# Review of a minibinder against a virion structural protein

The target was a virion structural protein.

Target sequence: MSTTIISKTTPEGRLYRLIQMRDTLPLRVGIGRYTTWAPDNPLDIDEPPDRPIPQDPAFLSTQVILRPHRVSLAYRVESGGDIIQGDQRWNIIPNGRADLTSLLGLLPQALYVEAIVSGEQVPGAFRSASLLTDVVLQTGANTNADFWLPGEWLDTGPAQMALLFTPVTHATPTDRTRVKFILPI

Starting binder sequence: MEEVKKTAEELYKLGEEIAKKYDNVRFLEVIPYKLTSRDGKSITYVVELWLLFHKGDEAEWVYITVEIKD

In silico complex, binder last:
Amino acid sequence: MSTTIISKTTPEGRLYRLIQMRDTLPLRVGIGRYTTWAPDNPLDIDEPPDRPIPQDPAFLSTQVILRPHRVSLAYRVESGGDIIQGDQRWNIIPNGRADLTSLLGLLPQALYVEAIVSGEQVPGAFRSASLLTDVVLQTGANTNADFWLPGEWLDTGPAQMALLFTPVTHATPTDRTRVKFILPI
Amino acid sequence: MEEVKKTAEELYKLGEEIAKKYDNVRFLEVIPYKLTSRDGKSITYVVELWLLFHKGDEAEWVYITVEIKD
């Protein structure tokens, strides 16, 4: 039998934590090297497998780390939505549009993180991306850069989440791919 | 940098026009950003209008961008 203590997060407490995370968490996006996975369906080797991601940090084999160009709050909706992740639907809140009163009315529960990778930064194919919070840069690396290449970081840190997807191939340097995460809090 | 601001104002007006014309469009924002080349020698400034077209439970992400060379 459990105790009679009940613990609940208040809407204001959750909101202030989310705002602090949006504004101060050093979010980065790792782009994985193209790797072959054992497919769940041997007739579709390009479909990402639906199984637990290994705890091995080398699993994602990061080839570029990006600074996201957008970090926003997001709230869950029952139908429609700007983006679907897992079984949940989300609307993104534009950063310049909501004061604290409006945000309390929406009750946001996630961060939306977006980064853009160009064909110049990643020539060729990739099929995974990771959301990182604990990147350790190499001594002398430019901390204000838009992206980092191998040799410019010491450690990616653990991924907070990963996206596995049908391979994307950049054929030209001007090709661009957007990588989008919903990080529930 | 005044060119980036002027472009952003123009794209904002376009976003408003598109959102008024189509009932299923959500105009999210206009955002400037930069893309730096791999060797660091060139910078492209981008001003991006971000739209989302809803059809039932599906959404299509549409970006209208203007690139401004350094």
């Amino acid at each position: 039998m459990s105790t009679t203590i009940i613990s609940k997060t208040t809407p204001e407490g959750r909101l202030y934590r989310l705002i602090q995370m949006r504004d101060t968490l050093p979010l980065r996006v790792g782009i994985g090297r193209y790797t072959t996975w054992a497919p769940d369906n041997p007739l579709d080797i390009d479909e990402p497998p639906d199984r637990p991601i290994p705890q091995d940090p080398a699993f994602l084999s990061t080839q570029v780390i990006l600074r996201p160009h957008r970090v926003s709050l997001a709230y869950r909706v029952e139908s429609g939505g700007d983006i679907i992740q897992g079984d949940q639907r989300w609307n993104i809140i534009p950063n310049g549009r909501a004061d604290l009163t409006s945000l309390l009315g929406l009750l946001p529960q996630a961060l939306y993180v977006e980064a853009i990778v160009s064909g110049e930064q990643v020539p060729g194919a990739f099929r995974s991306a990771s959301l990182l919070t604990d990147v350790v840069l190499q001594t002398g690396a430019n901390t204000n850069a838009d992206f980092w290449l191998p040799g410019e970081w010491l450690d990616t840190g653990p991924a907070q989440m990963a996206l596995l997807f049908t391979p994307v191939t950049h054929a030209t340097p001007t090709d661009r791919t957007r990588v989008k995460f919903i990080l529930p809090i | 940098m005044e060119e980036v601001k002027k472009t952003a104002e123009e794209l904002y007006k376009l976003g408003e026009e598109i959102a008024k014309k189509y009932d299923n469009v959500r105009f999210l924002e206009v955002i400037p950003y930069k893309l730096t080349s791999r060797d660091g020698k060139s910078i492209t400034y981008v001003v991006e209008l971000w739209l989302l077209f809803h059809k039932g439970d599906e959404a299509e992400w549409v970006y209208i961008t203007v690139e401004i060379k350094d």

All structures and effects on binding described here were computed, and none was measured.

Step 1. K34P was predicted to be beneficial and became the current lead. In the binder's first strand, Pro34 rested against target Asp146, as lysine had. Nearby, binder Arg26 gained packing against target Asp82 and Asn91, and binder Phe27 reached target Pro94, while a few contacts elsewhere lapsed. The benefit may have come from how the strand was seated, since position 34 had no new partner.

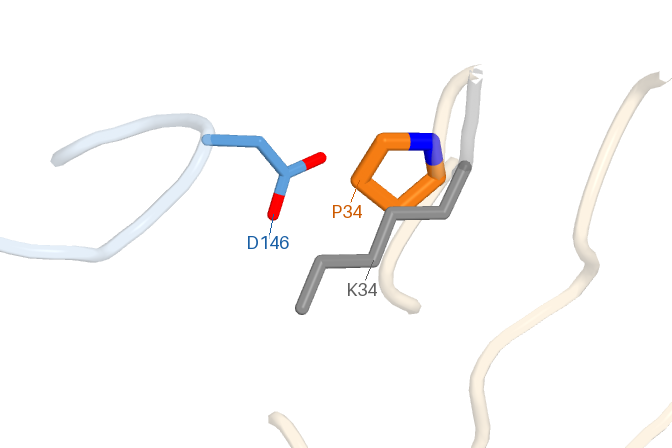
K34P beside target Asp146, with the old side chain in gray, the new one in orange and target residues in blue. Only one of the repeated predictions is pictured each time, with dashes for its possible hydrogen bonds; the discussion ignores those that don't recur across predictions.

Step 2. L52F ranked far lower than the current lead. Both side chains at this second-strand position touched target Asp82, but with phenylalanine the packing that binder Arg26 and Phe27 had just gained disappeared. The ring was probably too bulky to fit without disturbing its neighbors.

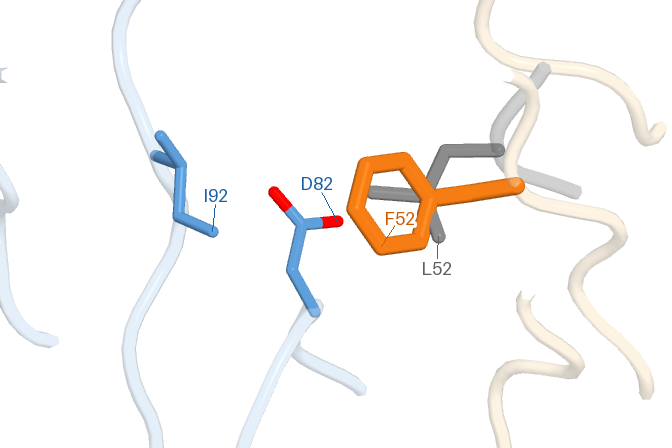
L52F with target Asp82 and Ile92.

Step 3. With H54K, computed binding went down. His54, on the binder's second strand, had lain against target Gly81 and hydrogen-bonded to target Asp82, whereas lysine found no lasting partner. A positive charge near the aspartate was apparently no substitute for a well-placed ring.

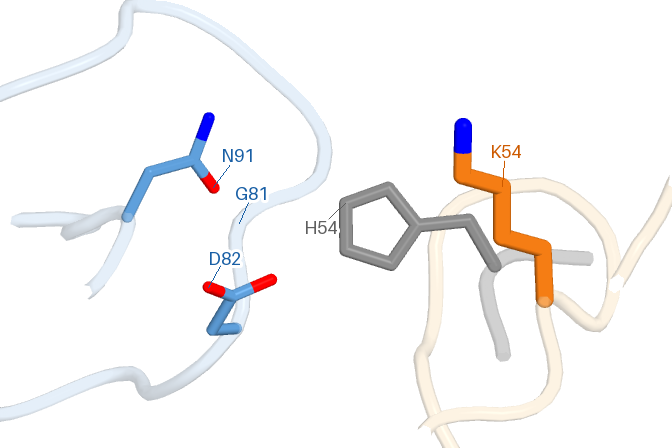
H54K with target Gly81, Asp82 and Asn91.

Step 4. H54T was predicted to be strongly deleterious. Threonine also gave up the contacts with target Gly81 and Asp82. Its hydroxyl can form hydrogen bonds but probably fell short here. Together with the lysine result, this suggested that the site depended on the particular reach and shape of histidine.

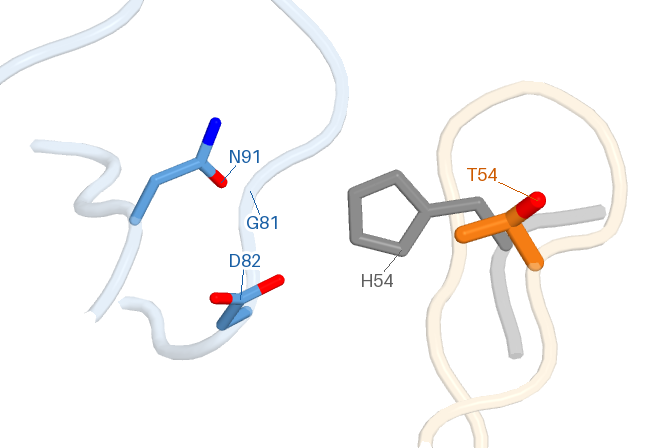
H54T with target Gly81, Asp82 and Asn91.

Step 5. T36N ranked lower. Thr36, on the binder's first strand, had hydrogen-bonded to target Asp146 through both backbone and side chain while leaning on target Phe147. Asparagine kept these bonds but packed against the aspartate in place of the aromatic ring. Threonine likely suited the spot because it offers a methyl group alongside its polar hydroxyl.

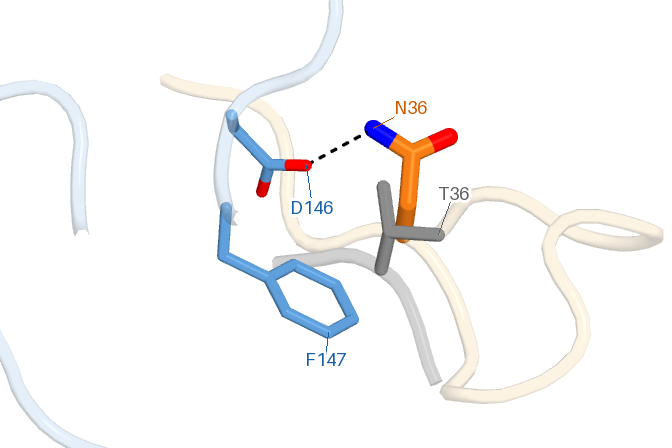
T36N beside target Asp146 and Phe147.

Step 6. R38M lowered computed binding. In a binder loop, Arg38 had donated a hydrogen bond to the backbone of target Gln121 and touched target Leu149. Methionine spread across target Glu120, Gln121, Phe147 and Leu149, but its side chain has no such donor. The broader packing seemingly did not repay the lost bond.

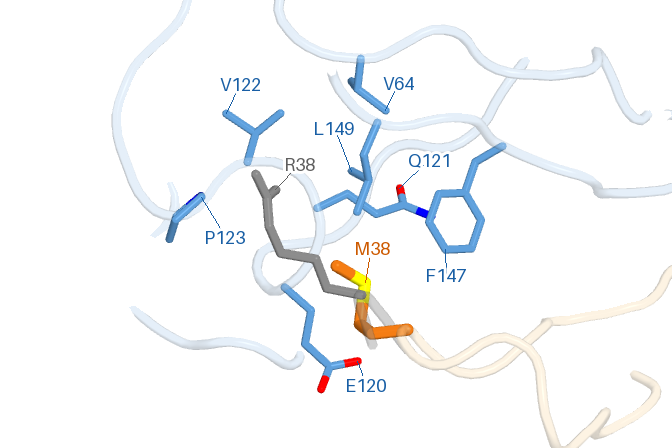
R38M among target residues including Glu120, Gln121, Phe147 and Leu149.

Step 7. E67Q sent computed binding sharply down. The salt bridge from Glu67, on the binder's third strand, to target Arg176 gave way to a glancing contact. Because glutamine is nearly the same size as glutamate, the missing negative charge was the likeliest cause.

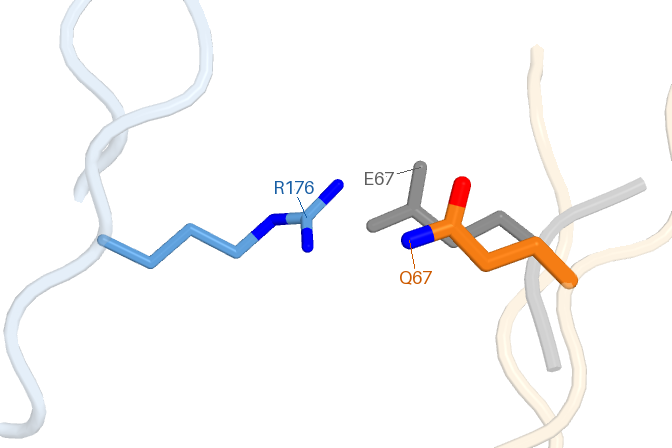
E67Q beside target Arg176.

Step 8. R26W ranked far below the current lead. From the binder's first strand, Arg26 had formed a salt bridge with target Asp82, hydrogen-bonded to the backbone of target Ile92, and lain along target Asp82 and Asn91. Tryptophan held no consistent contact, and binder His54 also lost its hold on target Gly81 and Asp82. Removing the arginine appeared to loosen this whole polar cluster.

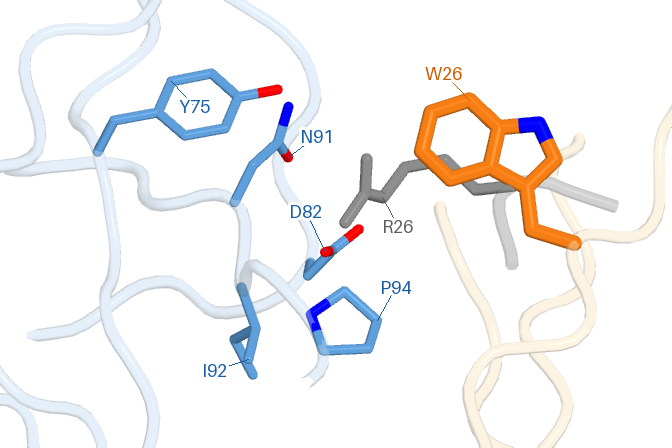
R26W with target Tyr75, Asp82, Asn91, Ile92 and Pro94.

Step 9. S37Y was predicted to be highly deleterious. At this binder loop position, serine and tyrosine alike only grazed target Glu120 and Phe147, so the direct contacts did not explain the drop. Binder Arg26, Phe27 and His54 each lost some packing, which might have reflected a wider shift in the binder's position.

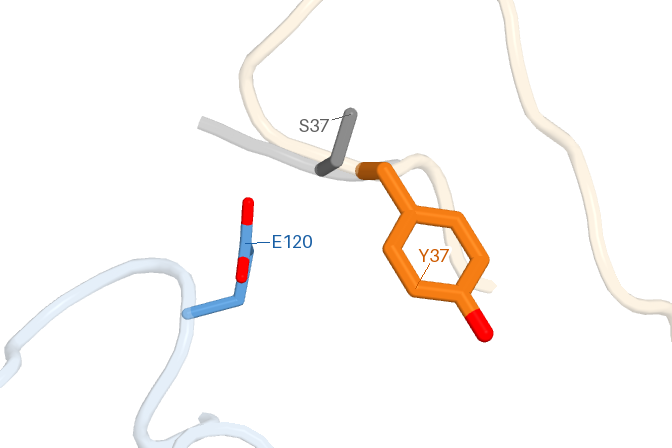
S37Y near target Glu120.

Step 10. S37Q ranked much lower as well. Glutamine lacked even serine's faint contact with target Glu120 and Phe147, though that seemed too little to account for the result. With both larger replacements faring badly, one possibility was that the binder loop needed a small residue to keep its shape.

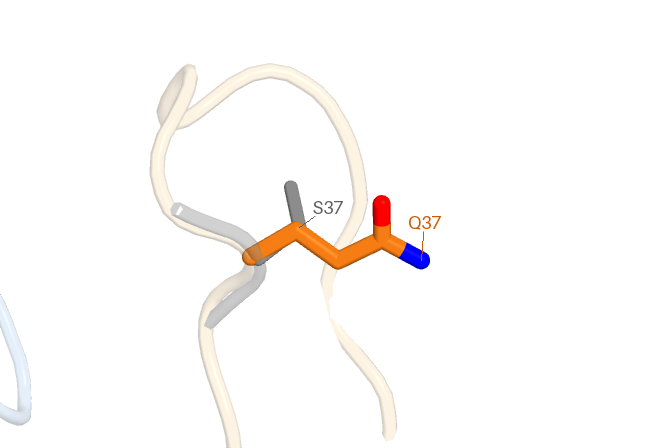
S37Q, with the old binder laid onto the new pose and no target residue close enough to be drawn.

Step 11. With R26Y, computed binding went down steeply. Like tryptophan, tyrosine made no stable contact, forfeiting the salt bridge to target Asp82 and the hydrogen bond to the backbone of target Ile92. Neither aromatic residue, it seemed, could stand in for the charge, flexible reach and hydrogen-bond donors of arginine.

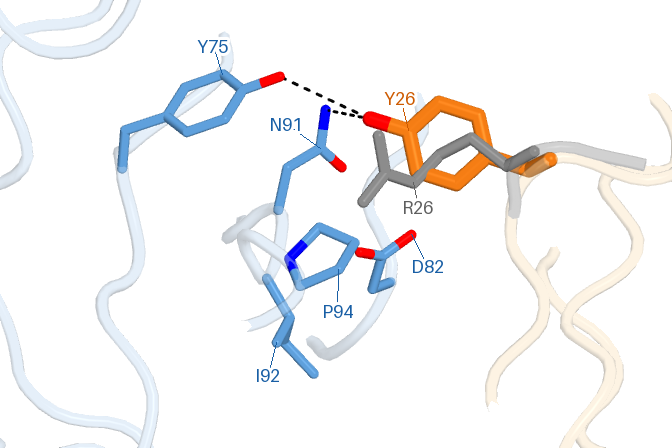
R26Y with target Tyr75, Asp82, Asn91, Ile92 and Pro94.

Step 12. Y33T ranked far lower. Threonine at this position on the binder's first strand still touched target His69 and Ile116, so the partners alone did not explain the loss. A broad aromatic ring plausibly covered these side chains more fully than a short, branched residue could.

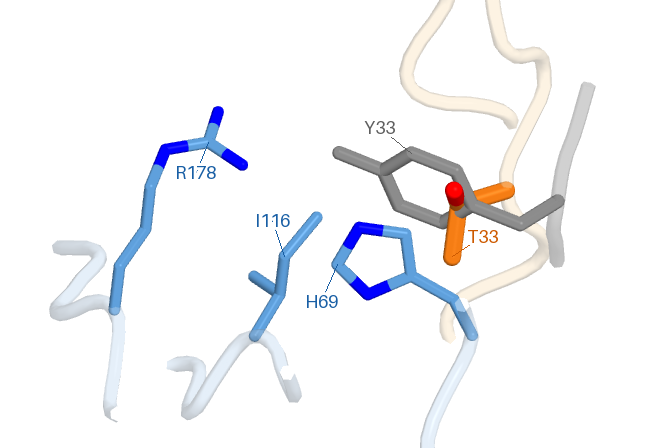
Y33T with target His69, Ile116 and Arg178.

Step 13. L28F raised computed binding, making K34P+L28F the current lead. Leu28, on the binder's first strand, had held no persistent contact, whereas Phe28 hydrogen-bonded through its backbone to target Arg97. Binder Phe27 also gained packing against target Ile92, although binder Tyr63 lost its hydrogen bond to target Lys180. Since the new bond came from the main chain, the ring probably helped indirectly, by adjusting how the strand lay.

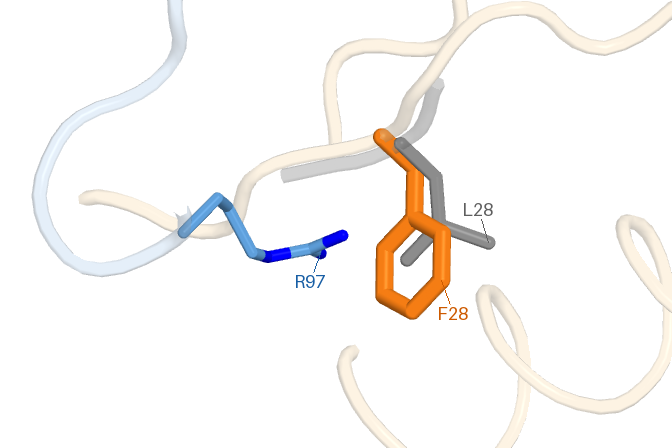
L28F beside target Arg97.

Step 14. F27Y was predicted to be strongly deleterious relative to the new lead. Phe27, on the binder's first strand, had sat against target Ile92 and Pro94, and tyrosine kept only the proline. Binder Phe28 lost its bond to target Arg97, and binder Trp61 came away from target Tyr112 and Lys180. The added hydroxyl was presumably hard to accommodate on this nonpolar patch.

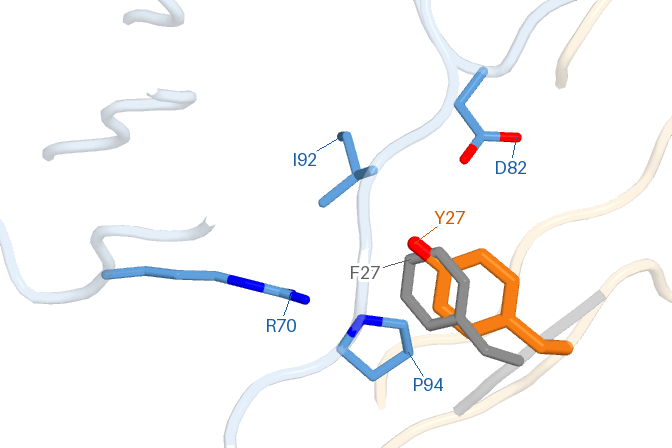
F27Y with target Arg70, Asp82, Ile92 and Pro94.

Step 15. A59G ranked lower. On the binder's third strand, alanine's packing against target Asp82 was exchanged for a hydrogen bond between the backbones of binder Gly59 and target Gly81. Binder Asp57 also gained a salt bridge to target Arg89. The lost methyl group, or glycine's tendency to destabilize strands, may have outweighed these polar gains.

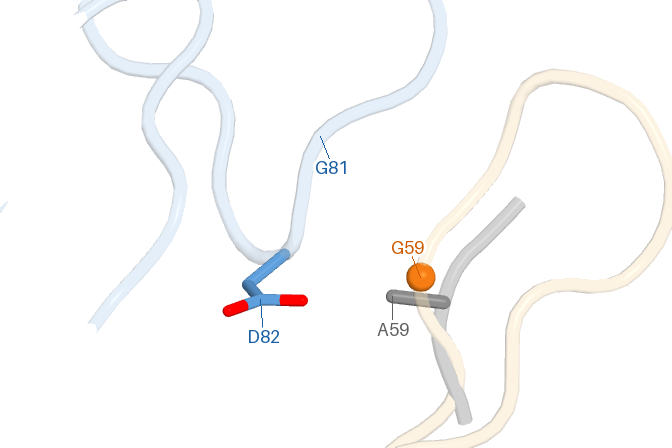
A59G beside target Gly81 and Asp82.

Step 16. With L52I, computed binding went up, and K34P+L28F+L52I became the current lead. Isoleucine preserved the contact with target Asp82, while binder Trp61 gained packing against target Ile83 and binder Glu29 a hydrogen bond to the backbone of target Asn95. Isoleucine is the same size as leucine but branches nearer the backbone, a shape that favors strands. It may have steadied the second strand without the crowding suspected for phenylalanine.

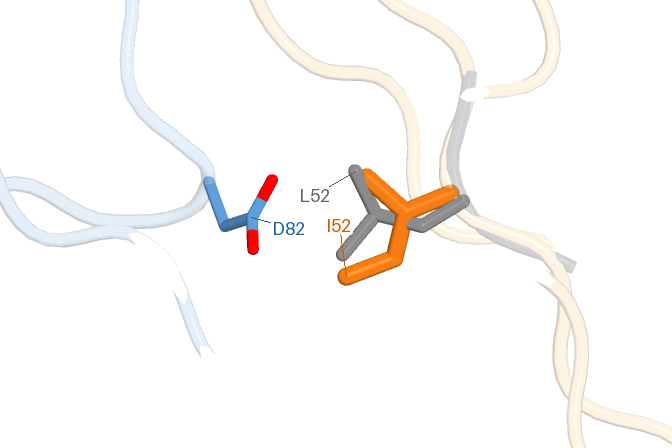
L52I beside target Asp82.

Step 17. I31V was predicted to be neutral, and the current lead stayed as it was. Either residue on the binder's first strand merely brushed target His69 and Arg70, so trimming one carbon probably removed little that mattered.

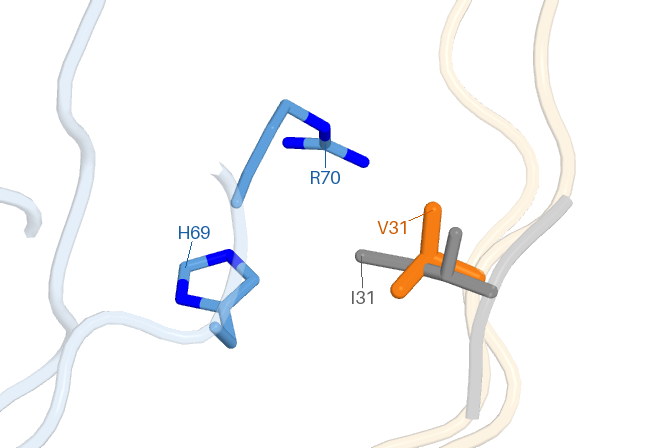
I31V near target His69 and Arg70.

The best design overall was K34P+L28F+L52I, which ranked far higher than the start and had a confidently predicted interface.

Final binder sequence: MEEVKKTAEELYKLGEEIAKKYDNVRFFEVIPYPLTSRDGKSITYVVELWLIFHKGDEAEWVYITVEIKD

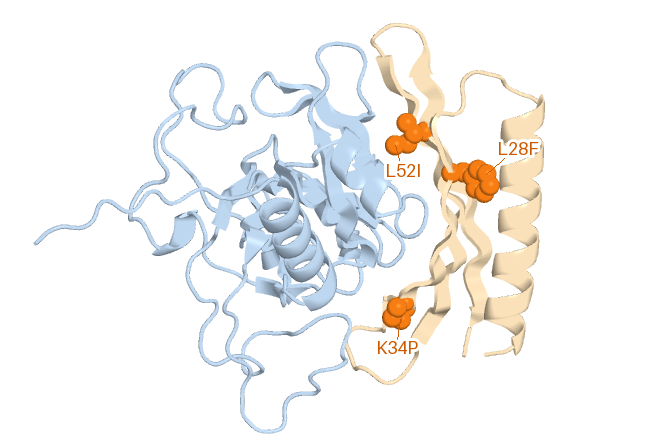
The whole final complex, with the target in pale blue, the binder in pale orange and the side chains that differ from the start as orange spheres.

The predictions favored a binder that surrounded target Asp82 with closely fitted side chains: arginine at binder position 26 for a salt bridge, histidine at 54 for a hydrogen bond, and isoleucine at 52 and alanine at 59 for compact packing. Along the binder's first strand, they favored phenylalanine at 27 against target Ile92 and Pro94, tyrosine at 33 against target His69 and Ile116, and threonine at 36 against target Asp146 and Phe147. Binder Phe28 and Pro34 were also preferred, possibly for their effect on the backbone. Elsewhere, the preferred residues were binder Arg38, bonded to the backbone of target Gln121, and the negatively charged binder Glu67, paired with target Arg176.

Other parts of the modelled interface were never edited, so their preferences remained untested. Binder Trp50 lay against target Arg70 and Ile92, binder Trp61 covered a broad patch including target Ile83 and Tyr112, and binder Tyr63 met target Arg178. Binder Glu29 and Glu48 formed salt bridges with target Arg70, the latter also with target Arg178.

On the binder, the predictions argued against aromatic rings at 26 or 52, larger residues in place of Ser37, a ring hydroxyl at 27, and smaller side chains at 33 or 59. They also disfavored lysine or threonine at 54, asparagine at 36, and removal of the charge at 38 or 67. Position 31 accepted isoleucine and valine about equally.